# Binding a Bacillaceae replicative helicase loader/inhibitor

A tryptophan near the target's C-terminus marks this site, on a short helix beside a phenylalanine and a leucine. The target is the replicative helicase loader/inhibitor from Bacillaceae, and the binder is an 88-residue helical minibinder.

Target: MTKKEVAELFKFIRSIYSSFEVDQYKINTWSEMLKDQNPATVMKKAERHVLENKFAPTIADLREARRREDPSVLAQFWSKEDYE

Starting binder: SNNSFLAEIIKRVILSHLERIKEKIKNEESEEKLIALIEELAEVLIAAEDPEAYRELLRILVEAKKKGYSIEEIKEKLTSLIDAIIKA

In silico complex, binder last:
């Protein structure tokens, strides 16, 4: 996620958790910690989090675990076409 | 309303990300890295819950394999798909 996208995420979080503090330091930190994350996936996790939790999400709640054992649908599809 | 406001925030993040993917695809010369960008695009379409766009992505990939598209032809088809999603 870019800093601009993290700022949008923080608007989302603050609209539901009014005690969630936002400053430039936090935007910079979260942008660095989320720079390898797919923004659409992060927003989907944030949307789910606010429906299920009374506390604002942490970075850990929004990160996808690195290296999922789920093969990507496209990797399976592409690989199937390549060889036999 | 709150749900309209939240939906607009999510949309802005998704559109911002799609623009970045498009520019990366345009500039990519590595097949391995292009495949990674295609996977990133697929993840966006799944998260956006856009089954028609996802189906079109799969159609492009099947066509690319069957007709032996070059990397540049694949990039053109992918960027056209992204443009169509952004303009929708």
């Amino acid at each position: 996620m870019t800093k601009k996208e993290v700022a949008e995420l923080f608007k989302f979080i603050r609209s539901i958790y009014s005690s969630f503090e936002v400053d430039q330091y936090k935007i910079n930190t979260w942008s660095e910690m989320l720079k390898d994350q797919n923004p659409a996936t992060v927003m989907k996790k944030a949307e789910r989090h606010v429906l299920e939790n009374k506390f604002a999400p942490t970075i850990a709640d929004l990160r996808e675990a690195r290296r999922r054992e789920d093969p990507s649908v496209l990797a399976q599809f592409w690989s199937k076409e390549d060889y036999e | 309303s709150n749900n309209s406001f939240l939906a607009e925030i999510i949309k802005r993040v998704i559109l911002s990300h799609l623009e970045r993917i498009k520019e990366k695809i345009k500039n990519e010369e590595s097949e391995e890295k292009l495949i990674a960008l295609i996977e990133e695009l697929a993840e966006v379409l799944i998260a956006a819950e856009d089954p028609e766009a996802y189906r079109e992505l799969l159609r492009i990939l099947v066509e690319a394999k069957k007709k032996g598209y070059s990397i540049e032809e694949i990039k053109e088809k992918l960027t056209s798909l992204i443009d169509a999603i952004i303009k929708a």

All structures and outcomes here are computed, so the verdicts reflect predicted interfaces rather than measured affinities. Each variant is made from, and compared with, the best design so far, called the incumbent. Residues belong to the binder unless marked as the target's.

## Helix 1 and the interface rim

What happens with Leu6 to Thr and Lys65 to Leu?

Prediction: The variant scores level with the incumbent, which stays. Thr6 in helix 1 still touches target Phe12. In helix 3, Leu65 trades a salt bridge to target Asp82 for packing against target Trp78 and Glu81, perhaps an even exchange.

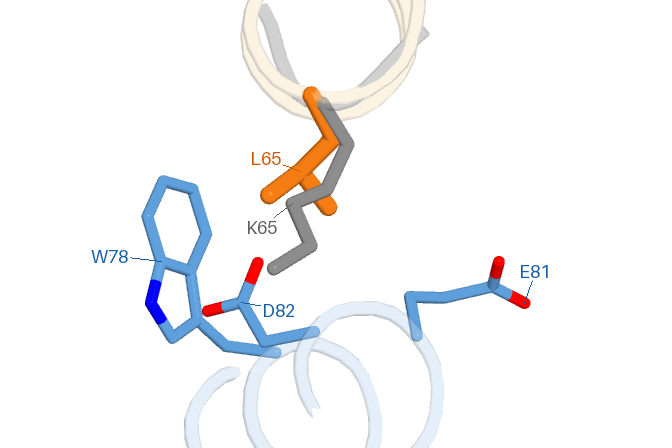
Lys65 to Leu, with the old side chain gray, the new one orange, and target Trp78, Glu81 and Asp82 blue. In every panel, a dashed line is a polar contact in that particular model; only those that persist from model to model count as bonds in the text.

How do Arg20 to Met and Glu40 to Leu fare?

Prediction: They score far below the incumbent, with no reliable binding mode. Methionine cannot keep Arg20's salt bridge to target Glu5, a plausible cost. Glu40's hydrogen bond to target Asn38 involves backbone, so that replacement is harder to interpret.

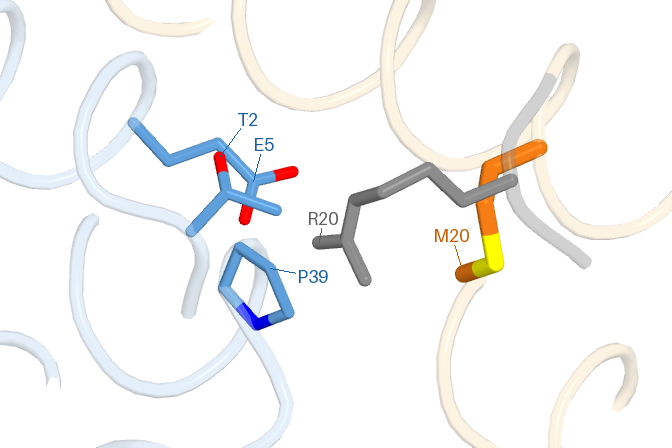
Arg20 to Met beside target Thr2, Glu5 and Pro39.

What about Ile10 to Leu with His17 to Glu?

Prediction: This pair scores far below the incumbent and cannot be placed with confidence. Ile10 lies against target Phe12 and Met43, and His17 against target Asn38 and Pro39. Altered branching or a new negative charge near target Glu5 could unsettle helix 1.

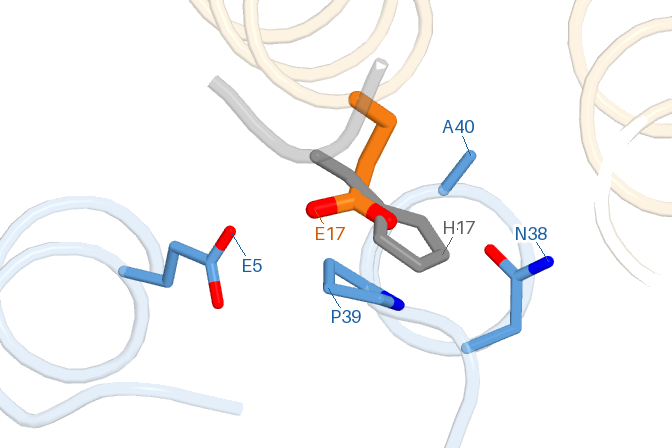
His17 to Glu near target Glu5, Asn38 and Pro39.

## The aromatic patch and target Asn38

What follows from Lys65 to Phe and Ile74 to Arg?

Prediction: The variant scores above the incumbent and replaces it. Phe65 gives up the salt bridge to target Asp82 and meets target Phe77 and Lys80, while Arg74 in helix 4 retains contact with target Trp78. Aromatic packing may help, but neither replacement is tested alone.

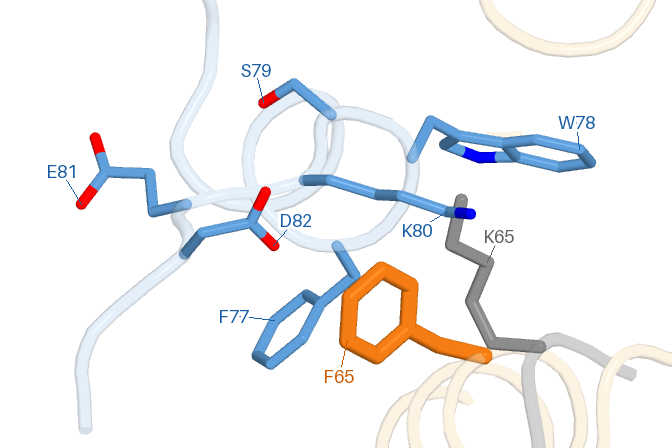
Lys65 to Phe among target Phe77, Lys80 and Asp82.

What does Val44 to Thr do?

Prediction: It scores above the incumbent and is carried forward. Similar in shape to valine, this helix 2 threonine still rests on target Ala40 and adds a hydrogen bond to target Asn38. That bond probably explains the gain, even though Glu43's bond and His17's packing with the same asparagine disappear.

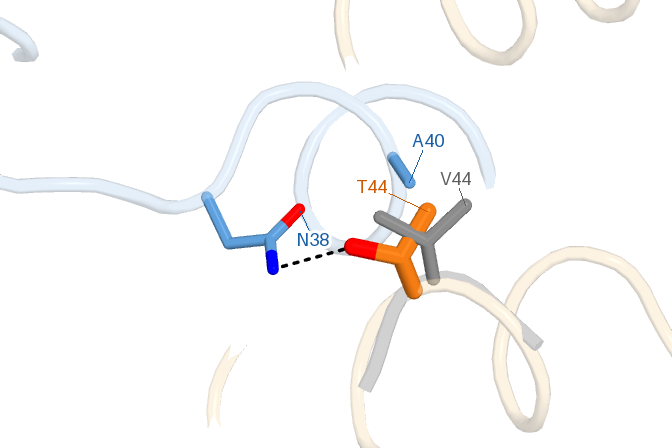
Val44 to Thr beside target Asn38 and Ala40.

How do Ile14 to Val, His17 to Asn, Ile38 to Ala and Phe65 to Arg combine?

Prediction: Together they score above the incumbent, and all are kept. Val14 and Asn17 preserve contacts with target Ala40 and Pro39, respectively, while Ala38 largely withdraws from target Trp78. Arg65 still lies against target Phe77 and adds a hydrogen bond to the backbone of target Gln76. Ser16 also regains a bond to target Glu5. These bonds may contribute, though no single replacement can be credited.

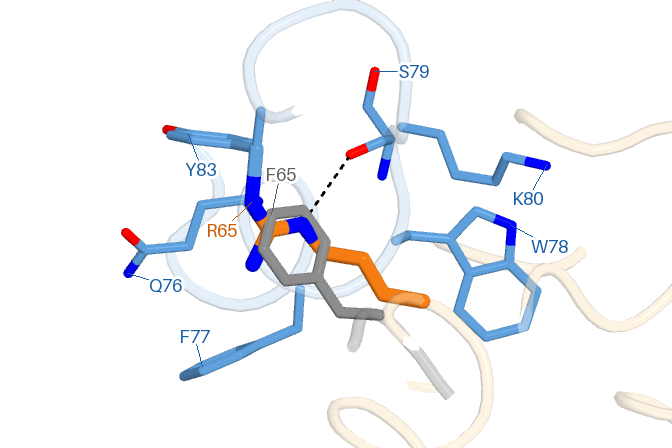
Phe65 to Arg near target Gln76, Phe77 and Lys80.

## The nonpolar faces of helices 1 and 3

Where do Leu6 to Pro and Glu76 to Lys leave the design?

Prediction: It scores far below the incumbent. Pro6 still touches target Phe12, and position 76 has no steady target partner either way. However, Phe5 loses target Ser15 and Ser16 loses target Glu5, suggesting that proline, lacking a backbone hydrogen bond donor, disturbs helix 1.

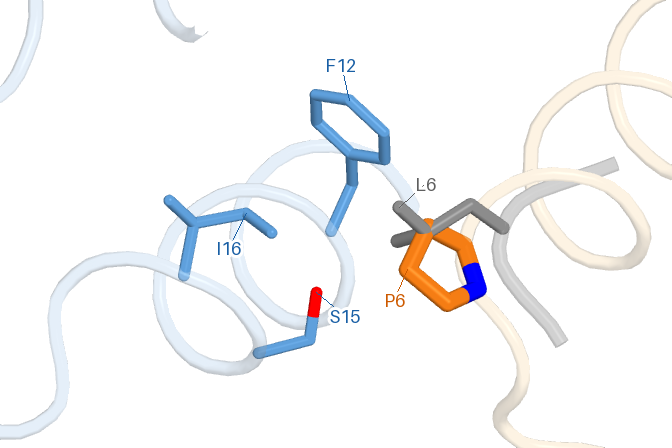
Leu6 to Pro beside target Phe12, Ser15 and Ile16.

What if Leu6 to Pro comes with Arg74 to Ile?

Prediction: This too scores far below the incumbent. Ile74 touches target Trp78 but lacks arginine's hydrogen bond to its backbone. Ser16 again parts from target Glu5, making the shared proline a likely contributor.

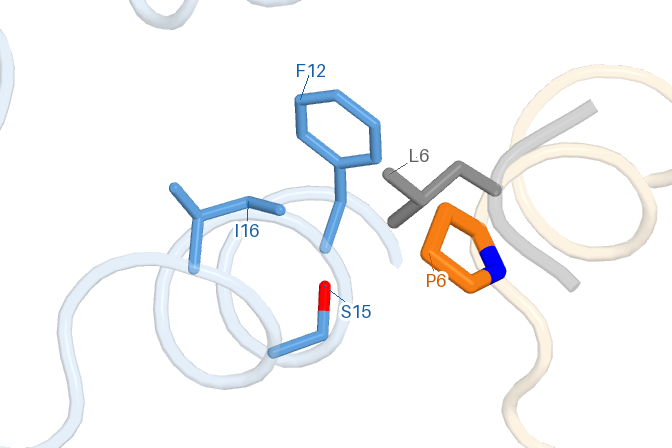
Leu6 to Pro with target Phe12, Ser15 and Ile16.

What comes of Phe5 to Leu, Thr44 to Val, Glu49 to Asp and Leu61 to Val?

Prediction: The variant scores far below the incumbent, and its placement is uncertain. Val44 lacks the hydroxyl for bonding to target Asn38. The other replacements shorten side chains that reach target Ser15 (Phe5), target Lys44 (Glu49, in a loop) and target Leu74, Phe77 and Trp78 (Leu61). Any could matter.

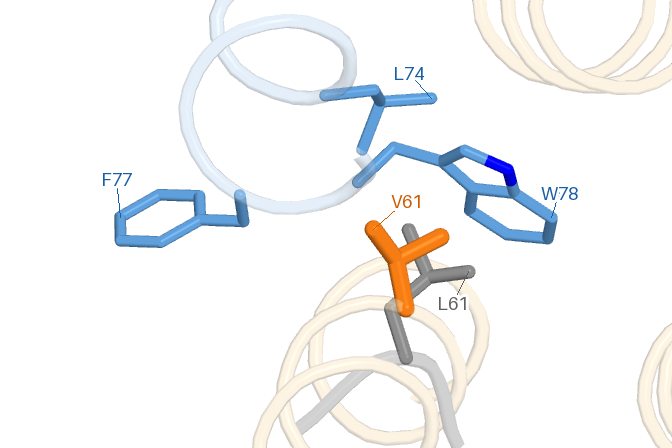
Leu61 to Val facing target Leu74, Phe77 and Trp78.

How does the design respond to Ile9 to Glu and Leu34 to Gln?

Prediction: It scores below the incumbent. Glu9 keeps isoleucine's neighbours, target Glu8, Lys11 and Phe12, whereas Gln34 only grazes target Trp78, against which leucine packs. Polar groups probably suit these surfaces less well, and Phe5 and Leu6 lose contacts too.

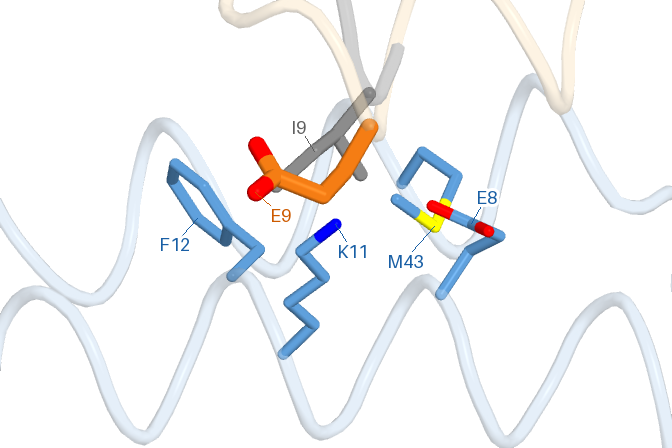
Ile9 to Glu among target Glu8, Lys11 and Phe12.

What is the effect of Val13 to Leu?

Prediction: On its own, it scores far below the incumbent, leaving no dependable model of the complex. Val13 nestles among target Glu8, Pro39 and Met43, in a space that seems too tight for the longer leucine.

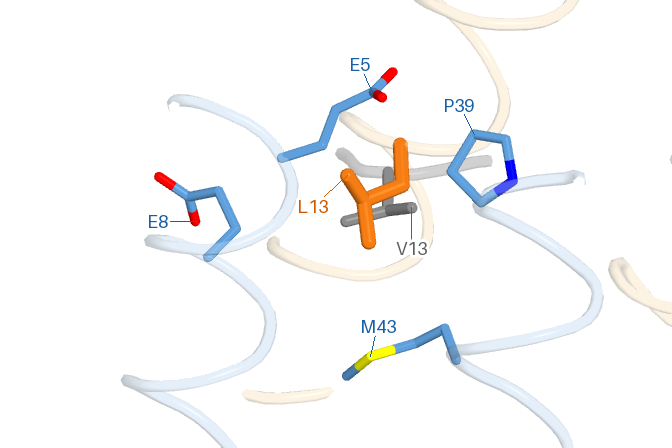
Val13 to Leu among target Glu8, Pro39 and Met43.

What about Phe5 to Leu, Glu31 to Met, Ala47 to Met and Leu61 to Ile?

Prediction: The set scores far below the incumbent and yields no trustworthy docking. Met31 gives up the carboxylate of a residue that hydrogen-bonds to target Trp78, and Met47 may crowd target Ala40. Reshaping Phe5 against target Ser15, or Leu61 against the aromatic patch, could also be responsible.

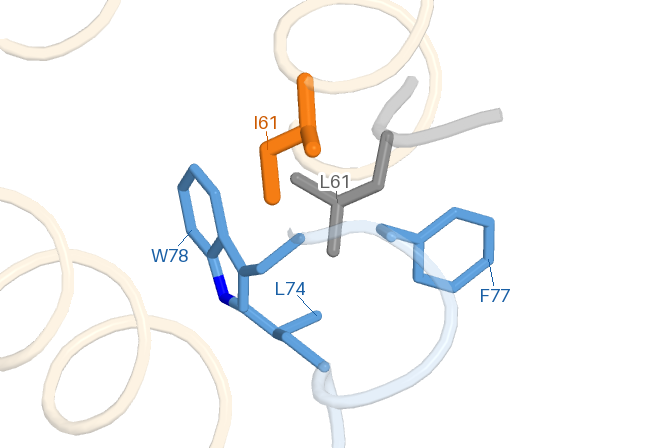
Leu61 to Ile facing target Leu74, Phe77 and Trp78.

## Around target Phe77 and Trp78

How does Val62 to Lys fare?

Prediction: It scores about even with the incumbent and is not kept. Lysine maintains valine's contact with target Phe77, presumably through its hydrocarbon stem.

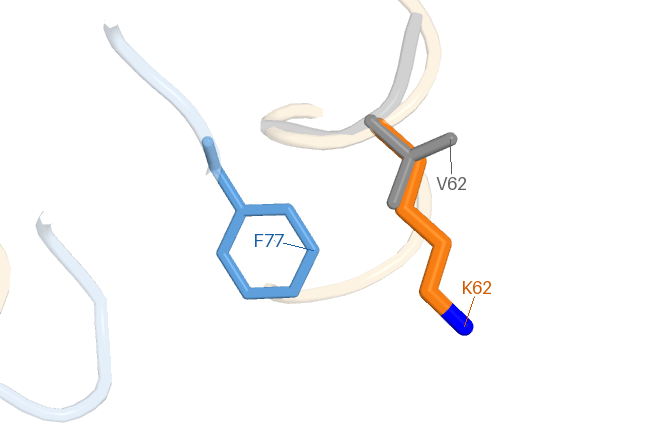
Val62 to Lys beside target Phe77.

What happens with Asn17 to Glu, Leu34 to Ala, Glu43 to Asp and Arg65 to Glu?

Prediction: The variant scores far below the incumbent, and the binder shifts. Glu17 sits near the like-charged target Glu5, Ala34 loses target Trp78, and Glu65 loses target Gln76 and Phe77. A new salt bridge from Asp43 to target Arg67 apparently cannot compensate.

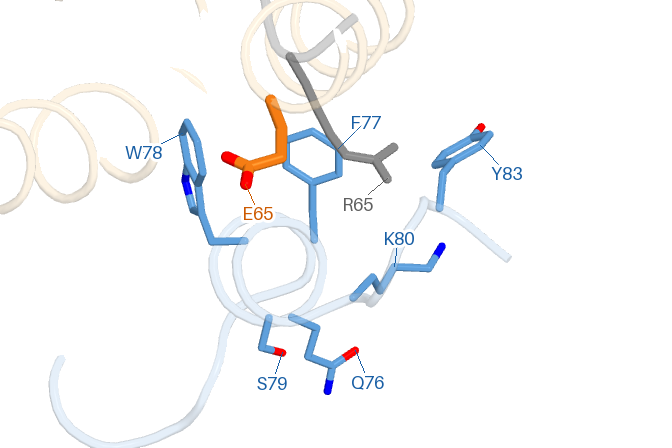
Arg65 to Glu near target Gln76, Phe77 and Lys80.

What do Ile35 to Asn and Arg74 to Phe do?

Prediction: They score on a par with the incumbent, which remains. Like isoleucine, Asn35 contacts target Ala75 and Trp78. Phe74 stays against that tryptophan without arginine's bond to its backbone, suggesting the bond is dispensable.

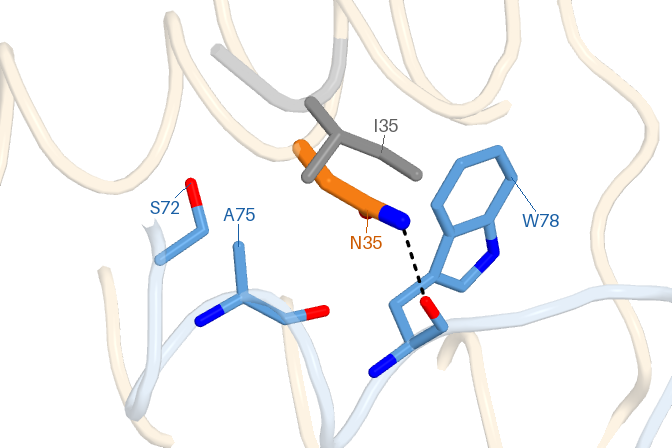
Ile35 to Asn beside target Ser72, Ala75 and Trp78.

And Glu31 to Asp with Arg74 to His?

Prediction: The pair scores level with the incumbent and is not adopted. Both positions lose their packing and hydrogen bonds with target Trp78. Ala42 and Glu43 gain contacts with target Leu74 and Val73, respectively, but the contacts do not clearly explain the tie.

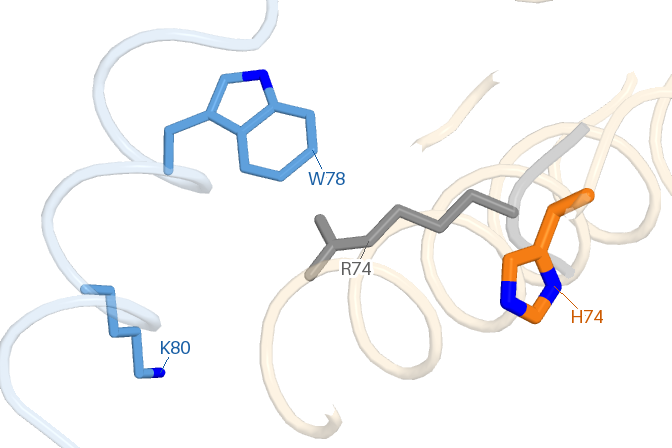
Arg74 to His near target Trp78 and Lys80.

## Along helices 1 and 2

How do Arg20 to Tyr, Ile35 to Leu, Ala42 to Met and Thr44 to His combine?

Prediction: They score far below the incumbent, with no convincing bound arrangement. Tyr20 cannot form the salt bridge to target Glu5, and Leu35 changes the shape offered to target Ala75 and Trp78. Added bulk may also hurt, with Met42 near target Leu74 and His44 near target Asn38 and Ala40.

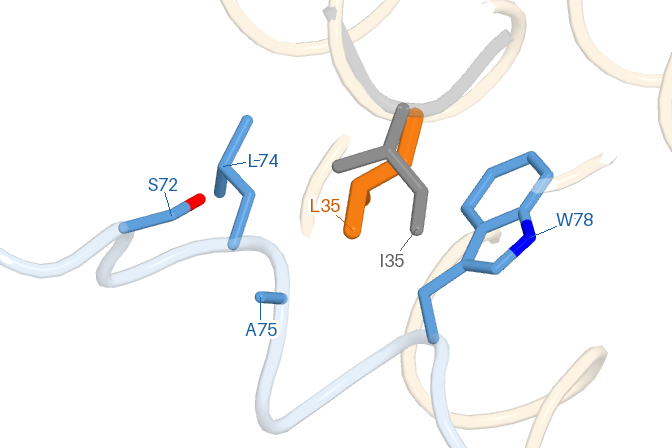
Ile35 to Leu, laid onto the incumbent's pose, with target Leu74, Ala75 and Trp78.

What follows from Leu6 to Pro, Arg20 to Ser, Ile35 to Met and Arg74 to Ile?

Prediction: This variant scores below the incumbent. Pro6 retains target Phe12, but Ser20 and Ser16 lose target Glu5. Met35 keeps target Trp78 while losing target Ala75, and Ile74 has no steady partner. The contacts do not explain why the drop is milder than in the other proline variants.

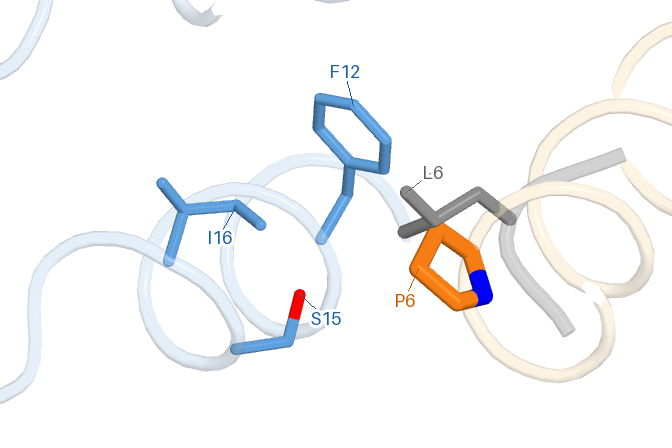
Leu6 to Pro near target Phe12, Ser15 and Ile16.

## The whole interface

The best design is the sixth variant, which scores far above the start. It carries Ile14 to Val, His17 to Asn, Ile38 to Ala, Val44 to Thr, Lys65 to Arg and Ile74 to Arg.

Final binder: SNNSFLAEIIKRVVLSNLERIKEKIKNEESEEKLIALAEELAETLIAAEDPEAYRELLRILVEARKKGYSIEERKEKLTSLIDAIIKA

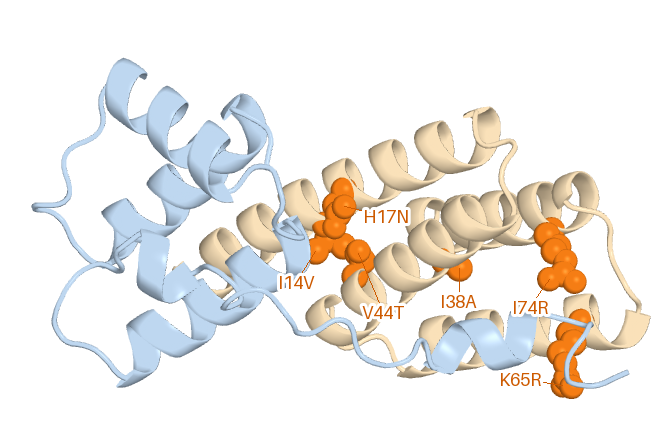
The final complex, with the target pale blue, the binder pale orange and side chains that differ from the start as orange spheres.

The predictions favor an unbroken helix 1 with nonpolar Ile9 and Ile10 against target Phe12, a compact Val13 by target Pro39 and Met43, and Arg12 and Arg20 paired with target Glu8 and Glu5. In helix 2, they favor a small hydrogen-bonding Thr44 beside target Asn38, the only gain isolated to one replacement.

At the aromatic patch, they favor Leu34 and Leu61 against target Trp78, and Arg or Phe at position 65 against target Phe77, although this evidence comes from combined replacements. Positions 62 and 74 appear more tolerant. The predictions argue against leucine at position 13 and, less directly, against proline at 6, glutamate at 17 and loss of the positive charge at 20.